# Substitutions in a minibinder against a winged helix DNA-binding protein

The target was a winged helix DNA-binding protein from Hyphomicrobiales.

Target sequence: MENERSRSRETIGQIITNVARLWRRTANERLDRCGLSHAMAMPLLALWQLGREARQGAVAEQAGLEGPSLVRLIDLLVAEGLVARREDPSDRRAKIVSLTKEGEARMKTINAVLAELRHELVSLIGDEELETASAVLRRIQTELANKLGDG

Starting binder sequence: SREMAIKIVARGILIISEILREDGEASDFDFDEDLLDRIAKGEPVTYEEIREYFSKNPKELEYVLDFLKEMGKHSPDYKEAYELAKEFQ

Folding the sequences together gives this model.
């Protein structure tokens, strides 16, 4: 008896890792299939999360991208009119990037596509079961953040 | 089918309304809370209820059209819903 509960706890980290990876992959494929280039959506999402304007380096960090990769993506977003770029008055070598009105509209669409994907995924799960699972995962998130201590 | 397209448009209203609230734009729109609750519960809504909603929220219709258009690039059901939603312009 056992080891049933122990085995469940032993796999929780692997489950979290695999779910996150599969979620990210599924979301990326959905955006690409809808013509919303996942690669370009990532810096937009990061910029949105940072308050619609941020230093370019902060956007790279938030998006999990290396600086040169971000620069190329920002260049594309500027060319499409979705992002604006200007010099940081405190450091002329640094750039500040912001969402344009067109970029904000694109973000609403990207978020809507991702929300529809979320609803598709959880449609087979009862509301009570989903609420319980979400609460457990949020507690795990909080505990992990506390262990890192600097966040 | 036209019935499926109506359901997809209604879901579009729900999704876009949630995003507008998260964006801090809720005060710019006349959300119909009873309609949104019915959509969230999967209850049927009618073409006329959707028309009335968009008549009070024409700017939201623009966002719903954008969403349906993008989804419709690779989904015939969403493409049909996009065409239906254009009737509300």
């Amino acid at each position: 008896m056992e080891n049933e509960r122990s085995r469940s706890r032993e796999t929780i980290g692997q489950i979290i890792t695999n779910v996150a990876r599969l979620w990210r992959r599924t979301a990326n494929e959905r955006l690409d299939r809808c013509g919303l280039s996942h690669a370009m959506a990532m810096p937009l999402l990061a910029l949105w999360q940072l308050g619609r304007e941020a230093r370019q380096g902060a956007v790279a960090e938030q998006a999990g991208l290396e600086g040169p990769s971000l620069v190329r993506l920002i260049d594309l977003l500027v060319a499409e009119g979705l992002v604006a770029r200007r010099e940081d008055p405190s450091d002329r070598r640094a750039k500040i990037v912001s969402l344009t009105k067109e970029g904000e509209a694109r973000m609403k669409t990207i978020n809507a596509v991702l929300a529809e994907l979320r609803h598709e995924l959880v449609s087979l799960i009862g509301d009570e079961e989903l609420e319980t699972a979400s609460a457990v995962l949020r507690r795990i998130q909080t505990e992990l953040a506390n262990k890192l201590g600097d966040g | 089918s036209r019935e499926m397209a109506i359901k997809i448009v209604a879901r579009g209203i729900l999704i876009i309304s949630e995003i507008l609230r998260e964006d801090g734009e809720a005060s710019d729109f006349d959300f119909d809370e009873d309609l949104l609750d019915r959509i969230a519960k999967g209850e049927p809504v009618t073409y006329e209820e959707i028309r009335e909603y968009f008549s009070k929220n024409p700017k939201e219709l623009e966002y719903v059209l954008d969403f349906l258009k993008e989804m419709g690039k690779h989904s015939p059901d969403y493409k049909e819903a996009y065409e239906l939603a254009k009737e509300f312009q």

All structures, and every verdict on whether binding rose, fell or held, were computed rather than measured.

## Trial 1: D23S

Asp23, in the binder's first helix, lay against the target's Trp48 and formed a salt bridge with its Lys108. Introduced into the starting sequence, D23S produced a predicted gain in binding. Serine gave up the salt bridge but stayed against Trp48, and its backbone hydrogen-bonded to the target's Arg52, which may have more than repaid the loss. The variant became the parent sequence.

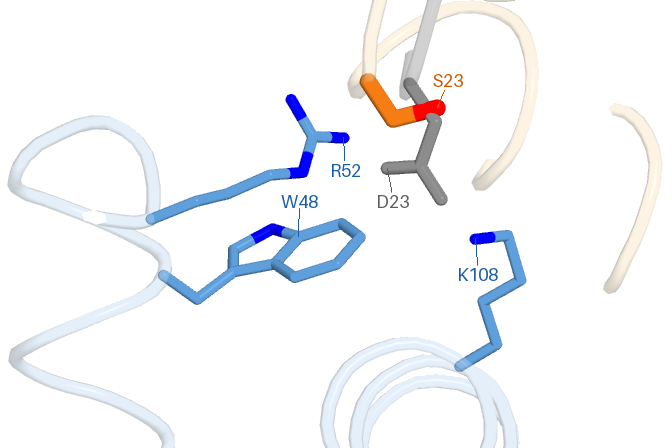
D23S beside target Trp48, Arg52 and Lys108, with the old side chain gray, the new one orange and target residues blue. Dashes in these pictures mark polar contacts in a single prediction; only those that persist from model to model count as bonds in the text.

## Trial 2: H74R

His74, in the binder's fourth helix, rested on the target's Arg33. H74R was computed to be unfavorable for binding. Arginine kept that contact and hydrogen-bonded to the Arg33 backbone, but placing one positive charge beside another probably carried a cost. The parent sequence kept histidine.

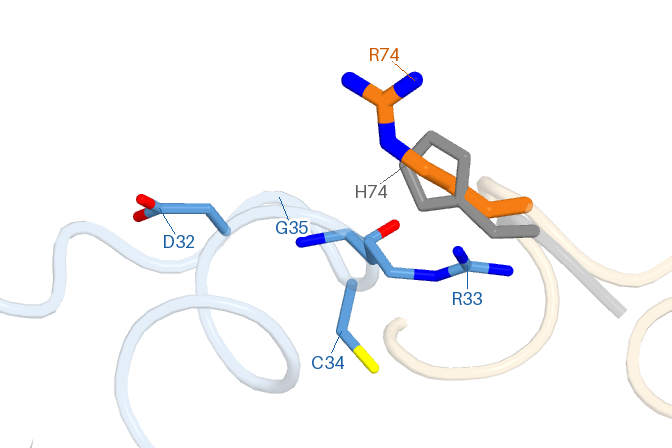
H74R with target Asp32, Arg33, Cys34 and Gly35.

## Trial 3: Y78H

Tyr78, in the binder's fifth helix, leaned on the target's Glu116 and hydrogen-bonded to it. For the Y78H variant, predicted affinity declined. Histidine made both kinds of contact, but the binder's Arg11 lost its salt bridge to the same glutamate, suggesting that these two binder positions act together. Tyrosine stayed.

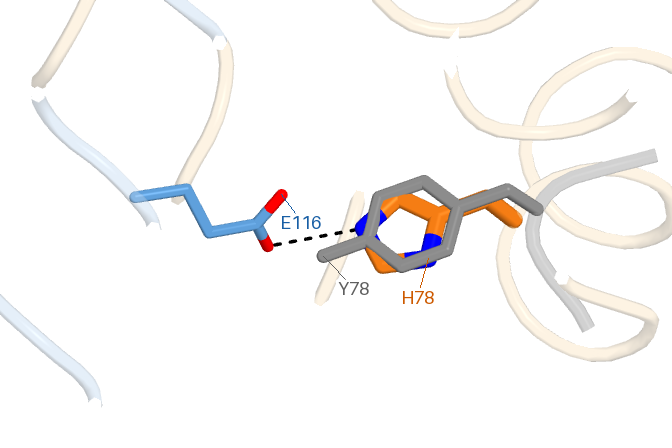
Y78H with target Glu116.

## Trial 4: E18Y

Glu18, in the binder's first helix, had no consistent contact with the target. The computed change in binding for E18Y was a large decrease. The variant could not be placed reliably on the target, so the contacts offered no explanation. The substitution was dropped.

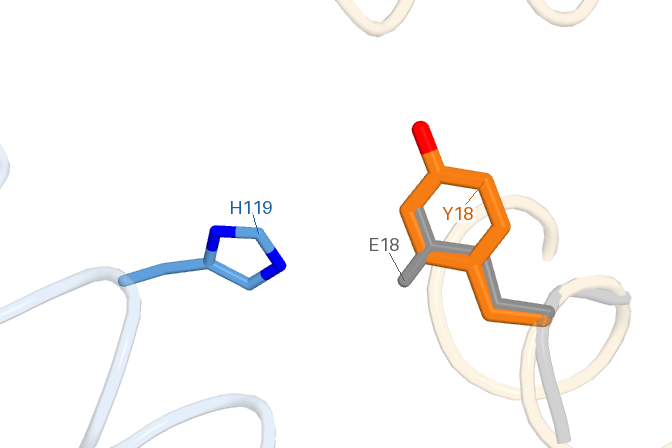
E18Y, laid onto the earlier design's pose, with target His119.

## Trial 5: E70L

Glu70, in the binder's fourth helix, sat against the target's Thr109. Modelled engagement of the target waned with E70L. Leucine reached the target's Leu36 as well as Thr109, but an added hydrophobic contact need not help, and its branched shape may have fitted poorly. The parent sequence was unchanged.

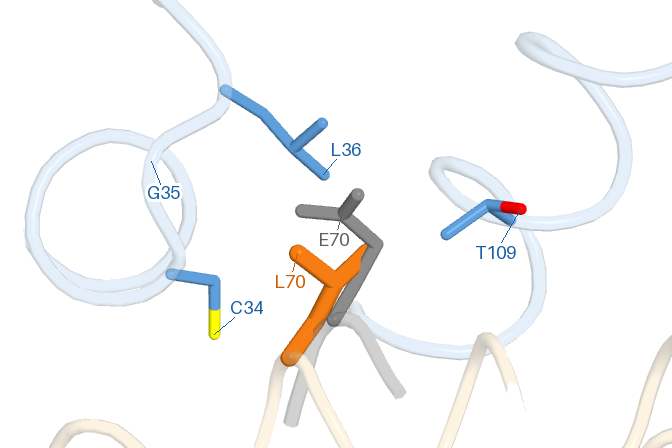
E70L with target Cys34, Gly35, Leu36 and Thr109.

## Trial 6: H74L

The binder's His74 touched only Arg33 on the target. According to the model, H74L probably enhanced recognition of the target, and by a wide margin. Leucine lay across the target's Arg30, Arg33 and Cys34, where the cysteine and the hydrocarbon stems of the arginines plausibly offered a nonpolar surface.

Elsewhere, the binder's Tyr63 reached target Ala105 and its Lys73 hydrogen-bonded to the Cys34 backbone, while its Glu25 lost a salt bridge with target Arg52. H74L joined D23S in the parent sequence.

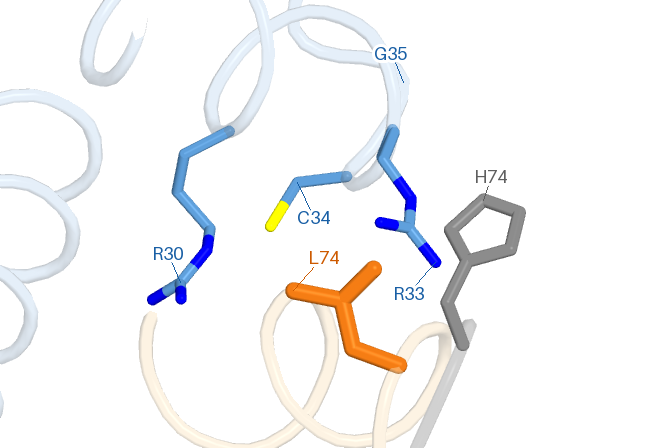
H74L with target Arg30, Arg33, Cys34 and Gly35.

## Trial 7: R11L

Arg11, in the binder's first helix, formed a salt bridge with the target's Glu116 and rested against its His119. Placed in the parent sequence, R11L produced a predicted loss in binding. Leucine, shorter and uncharged, made no lasting target contact, which likely explained the loss. The binder's Met71 picked up Glu116, but its Leu74 slipped off target Arg30. Arginine was retained.

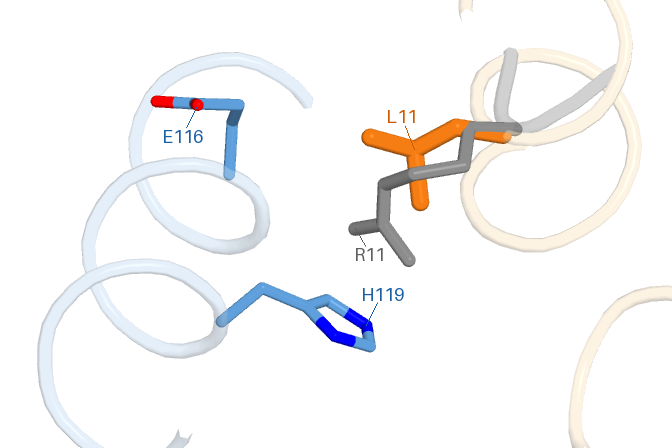
R11L with target Glu116 and His119.

## Trial 8: M71F

Met71, in the binder's fourth helix, nestled against the target's Val113. M71F was predicted to be strongly unfavorable and was not kept. No dependable bound arrangement emerged. A rigid ring may not fit where flexible methionine did, though there were no reliable contacts to confirm this.

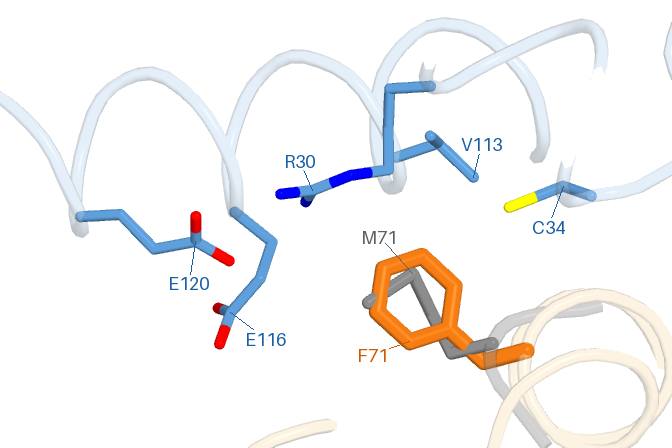
M71F with target Arg30, Cys34, Val113, Glu116 and Glu120.

## Trial 9: S23N

The binder's Ser23 touched target Trp48 and made a backbone hydrogen bond to target Arg52. With S23N, predicted affinity fell sharply. Asparagine still touched Trp48 and hydrogen-bonded to it, but the Arg52 bond disappeared. The binder's Glu25 regained its salt bridge to Arg52, while its Ile19 lost contact with target Lys108. The new bond may have come at the price of shifting the surrounding packing. Serine stayed.

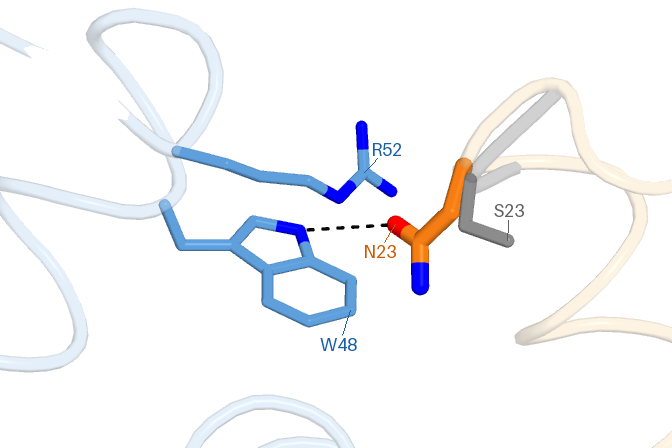
S23N with target Trp48 and Arg52.

## Trial 10: L74E

The binder's Leu74 covered the target's Arg30, Arg33 and Cys34. L74E registered a large decrease in computed binding. Glutamate formed salt bridges with both arginines, yet packed only against Arg30, and the binder's Lys73 lost its hydrogen bond to Cys34. Charge pairs on a protein's surface compete with water, and here they apparently could not replace nonpolar coverage. Leucine remained.

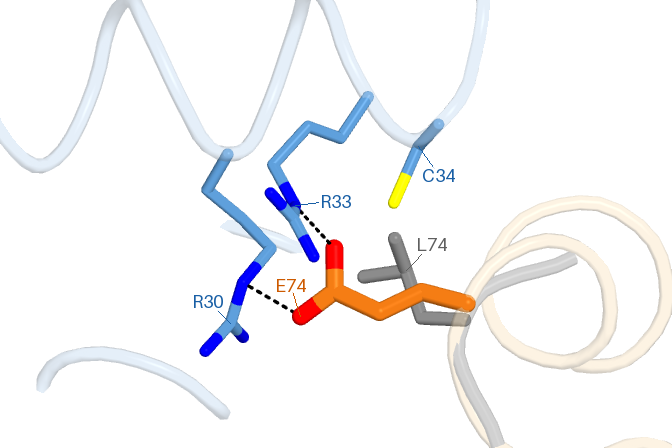
L74E with target Arg30, Arg33 and Cys34.

## Trial 11: R11T

The binder's Arg11 still paired with target Glu116 and lay against target His119. Predicted engagement weakened greatly with R11T, which was set aside. Threonine only grazed Glu116. As with leucine, the likely problem was the absence of arginine's reach and positive charge.

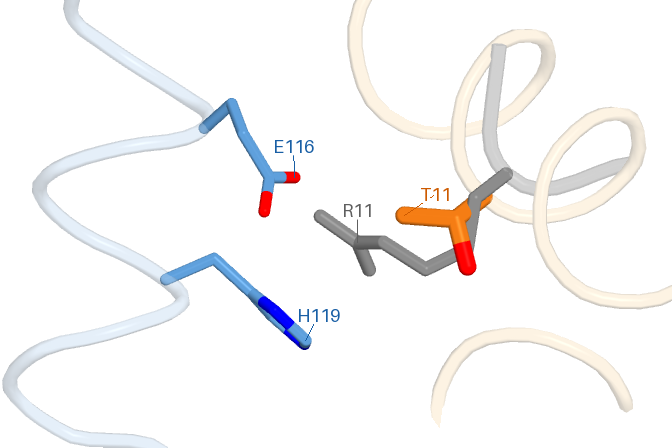
R11T with target Glu116 and His119.

## Trial 12: Y63H

Tyr63, in the binder's fourth helix, spanned the target's Ala105 and Lys108. The model indicated that Y63H probably impaired recognition. Histidine held on to Lys108 but lost Ala105, presumably because its smaller ring could not cover both. The parent sequence kept tyrosine.

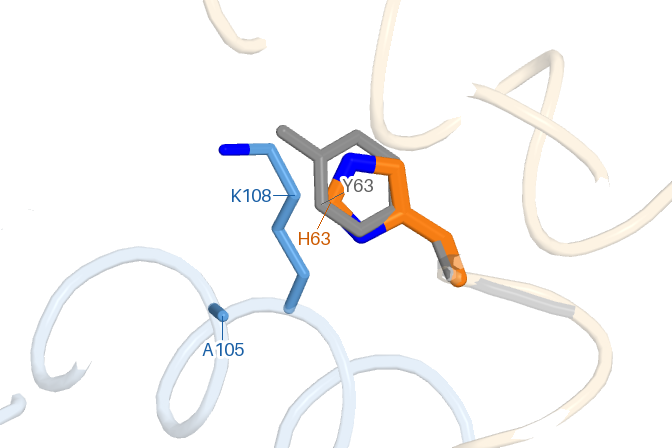
Y63H with target Ala105 and Lys108.

## Trial 13: E25R

Glu25, in a binder loop, formed a salt bridge with the target's Lys108 while sitting near the like charge of its Glu104. Introducing E25R produced a large predicted loss in binding, and the variant had no trustworthy placement on the target. One possible reading is that attraction to Lys108 mattered more than repulsion from Glu104. Glutamate stayed.

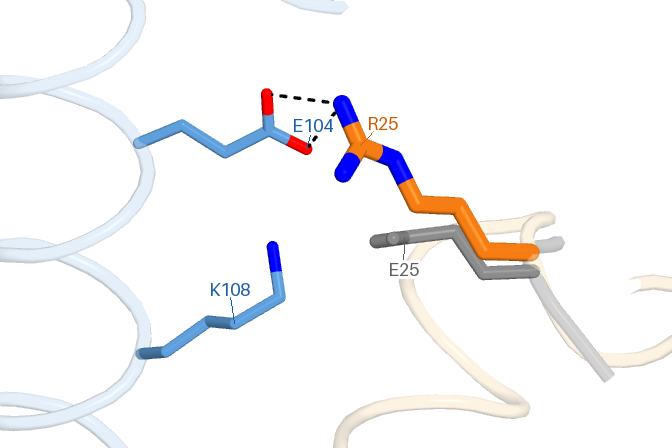
E25R with target Glu104 and Lys108.

## Trial 14: M71E

The binder's Met71 made a nonpolar contact with target Val113. M71E came out as highly unfavorable for modelled binding and was discarded. The predicted complex was too uncertain to read, but pressing a charge against valine would be expected to strip away water without supplying a polar partner.

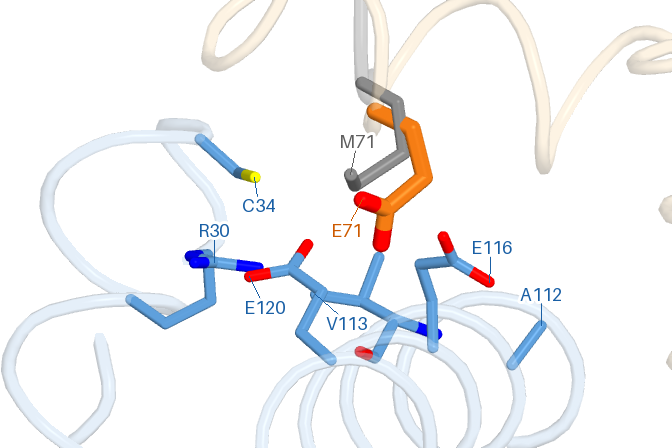
M71E, laid onto the earlier design's pose, with target Arg30, Cys34, Ala112, Val113, Glu116 and Glu120.

## Trial 15: E70A

In this parent sequence, the binder's Glu70 contacted the target's Cys34, Leu36 and Thr109. For the E70A variant, predicted affinity improved. Alanine only brushed those residues and target Val113, and the binder's Lys73 lost its hydrogen bond to the Cys34 backbone.

The contacts alone did not explain the gain. Since leucine had fared worse than glutamate, small size may have mattered more than removing the charge, although that trial used an earlier parent sequence. E70A was carried forward with D23S/H74L.

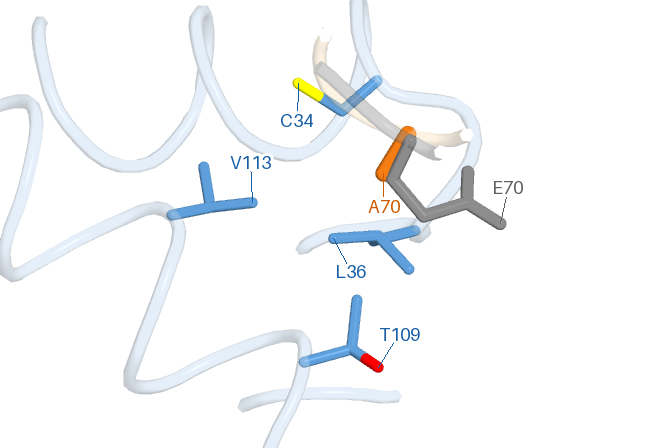
E70A with target Cys34, Leu36, Thr109 and Val113.

## Trial 16: S23E

The binder's Ser23 still met target Trp48 and, through its backbone, target Arg52. The computed change in binding for S23E was essentially none. Glutamate kept Trp48 and exchanged the Arg52 bond for packing and a salt bridge with target Lys108, apparently an even trade. The original aspartate had made that salt bridge without the Lys108 packing, so the extra length may have helped. Serine remained in the parent sequence.

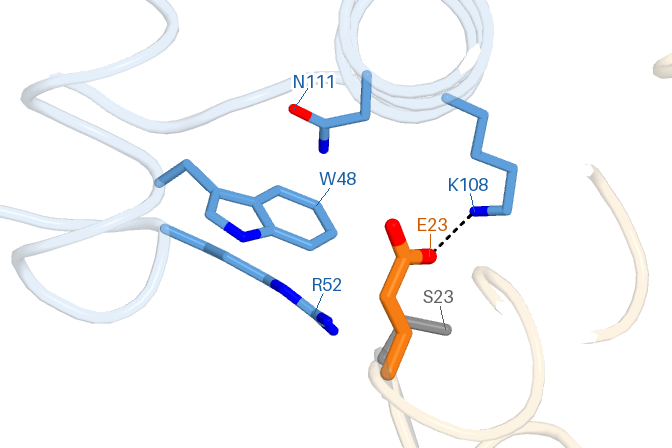
S23E with target Trp48, Arg52, Lys108 and Asn111.

## Trial 17: M71E

With alanine now next to it at position 70, the binder's Met71 still rested on target Val113. Modelled engagement dropped steeply with M71E, and again no reliable complex emerged. Removing the neighboring negative charge had not made glutamate acceptable, consistent with a site that prefers a nonpolar side chain. Methionine was kept.

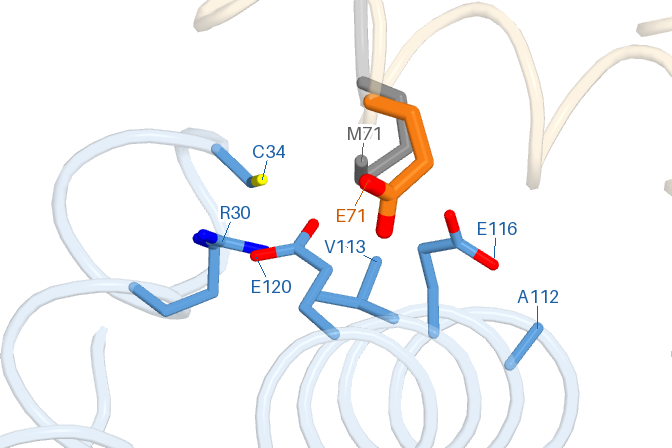
M71E, laid onto the earlier design's pose, with target Arg30, Cys34, Ala112, Val113, Glu116 and Glu120.

## Trial 18: L74I

The binder's Leu74 lay over the target's Arg30, Arg33 and Cys34. By the model's account, L74I probably left recognition intact. Isoleucine touched the same residues, suggesting that nonpolar character and size counted for more than the position of the branch. The parent sequence kept leucine.

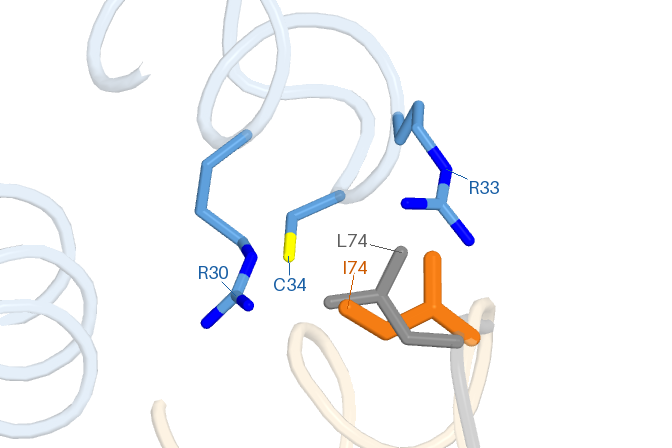
L74I with target Arg30, Arg33 and Cys34.

## The resulting design: D23S/E70A/H74L

The best design in the series carried D23S/E70A/H74L. Its predicted binding was far better than that of the starting sequence, and its interface was modelled with confidence.

Final binder sequence: SREMAIKIVARGILIISEILRESGEASDFDFDEDLLDRIAKGEPVTYEEIREYFSKNPKELEYVLDFLKAMGKLSPDYKEAYELAKEFQ

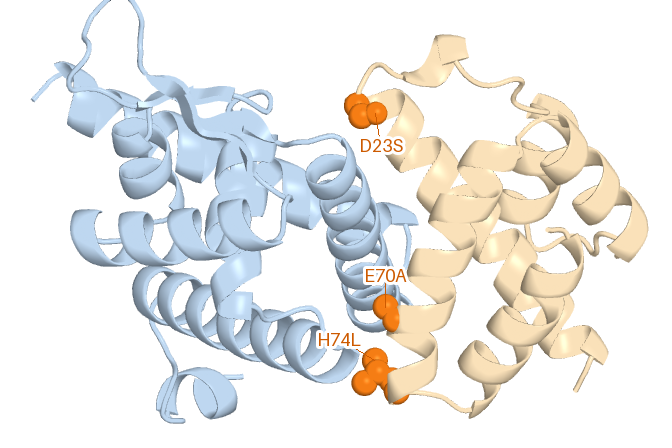
The whole final complex, with the target pale blue, the binder pale orange and the D23S/E70A/H74L side chains as orange spheres.

## What this target wants from a binder

The predictions favor a nonpolar face laid along the target helix that runs through Lys108, Ala112, Val113 and Glu116. The binder's Ile15, Ile19, Leu20 and Phe67 supplied much of that face, although none was varied. Beside them, binder position 63 did better with tyrosine than histidine, and position 71 did far better with flexible methionine than with phenylalanine or glutamate.

Around that face, the predictions favor specific polar partners: the binder's Arg11 and Tyr78 for target Glu116, and its Glu25 for target Lys108. Shorter replacements at 11 and 78 and a charge reversal at 25 are best avoided, as is tyrosine in place of the binder's Glu18, for reasons the contacts did not reveal. At binder position 23, next to target Trp48, serine and glutamate fared about equally, and serine outranked both aspartate and asparagine.

Near the target's Arg30, Arg33 and Cys34, the predictions favor leucine or isoleucine at binder position 74 and a small alanine at 70. Charges of either sign at 74 were disfavored, even when they formed salt bridges. This arginine-rich patch appears to be better treated as a surface to cover than as a set of charges to pair.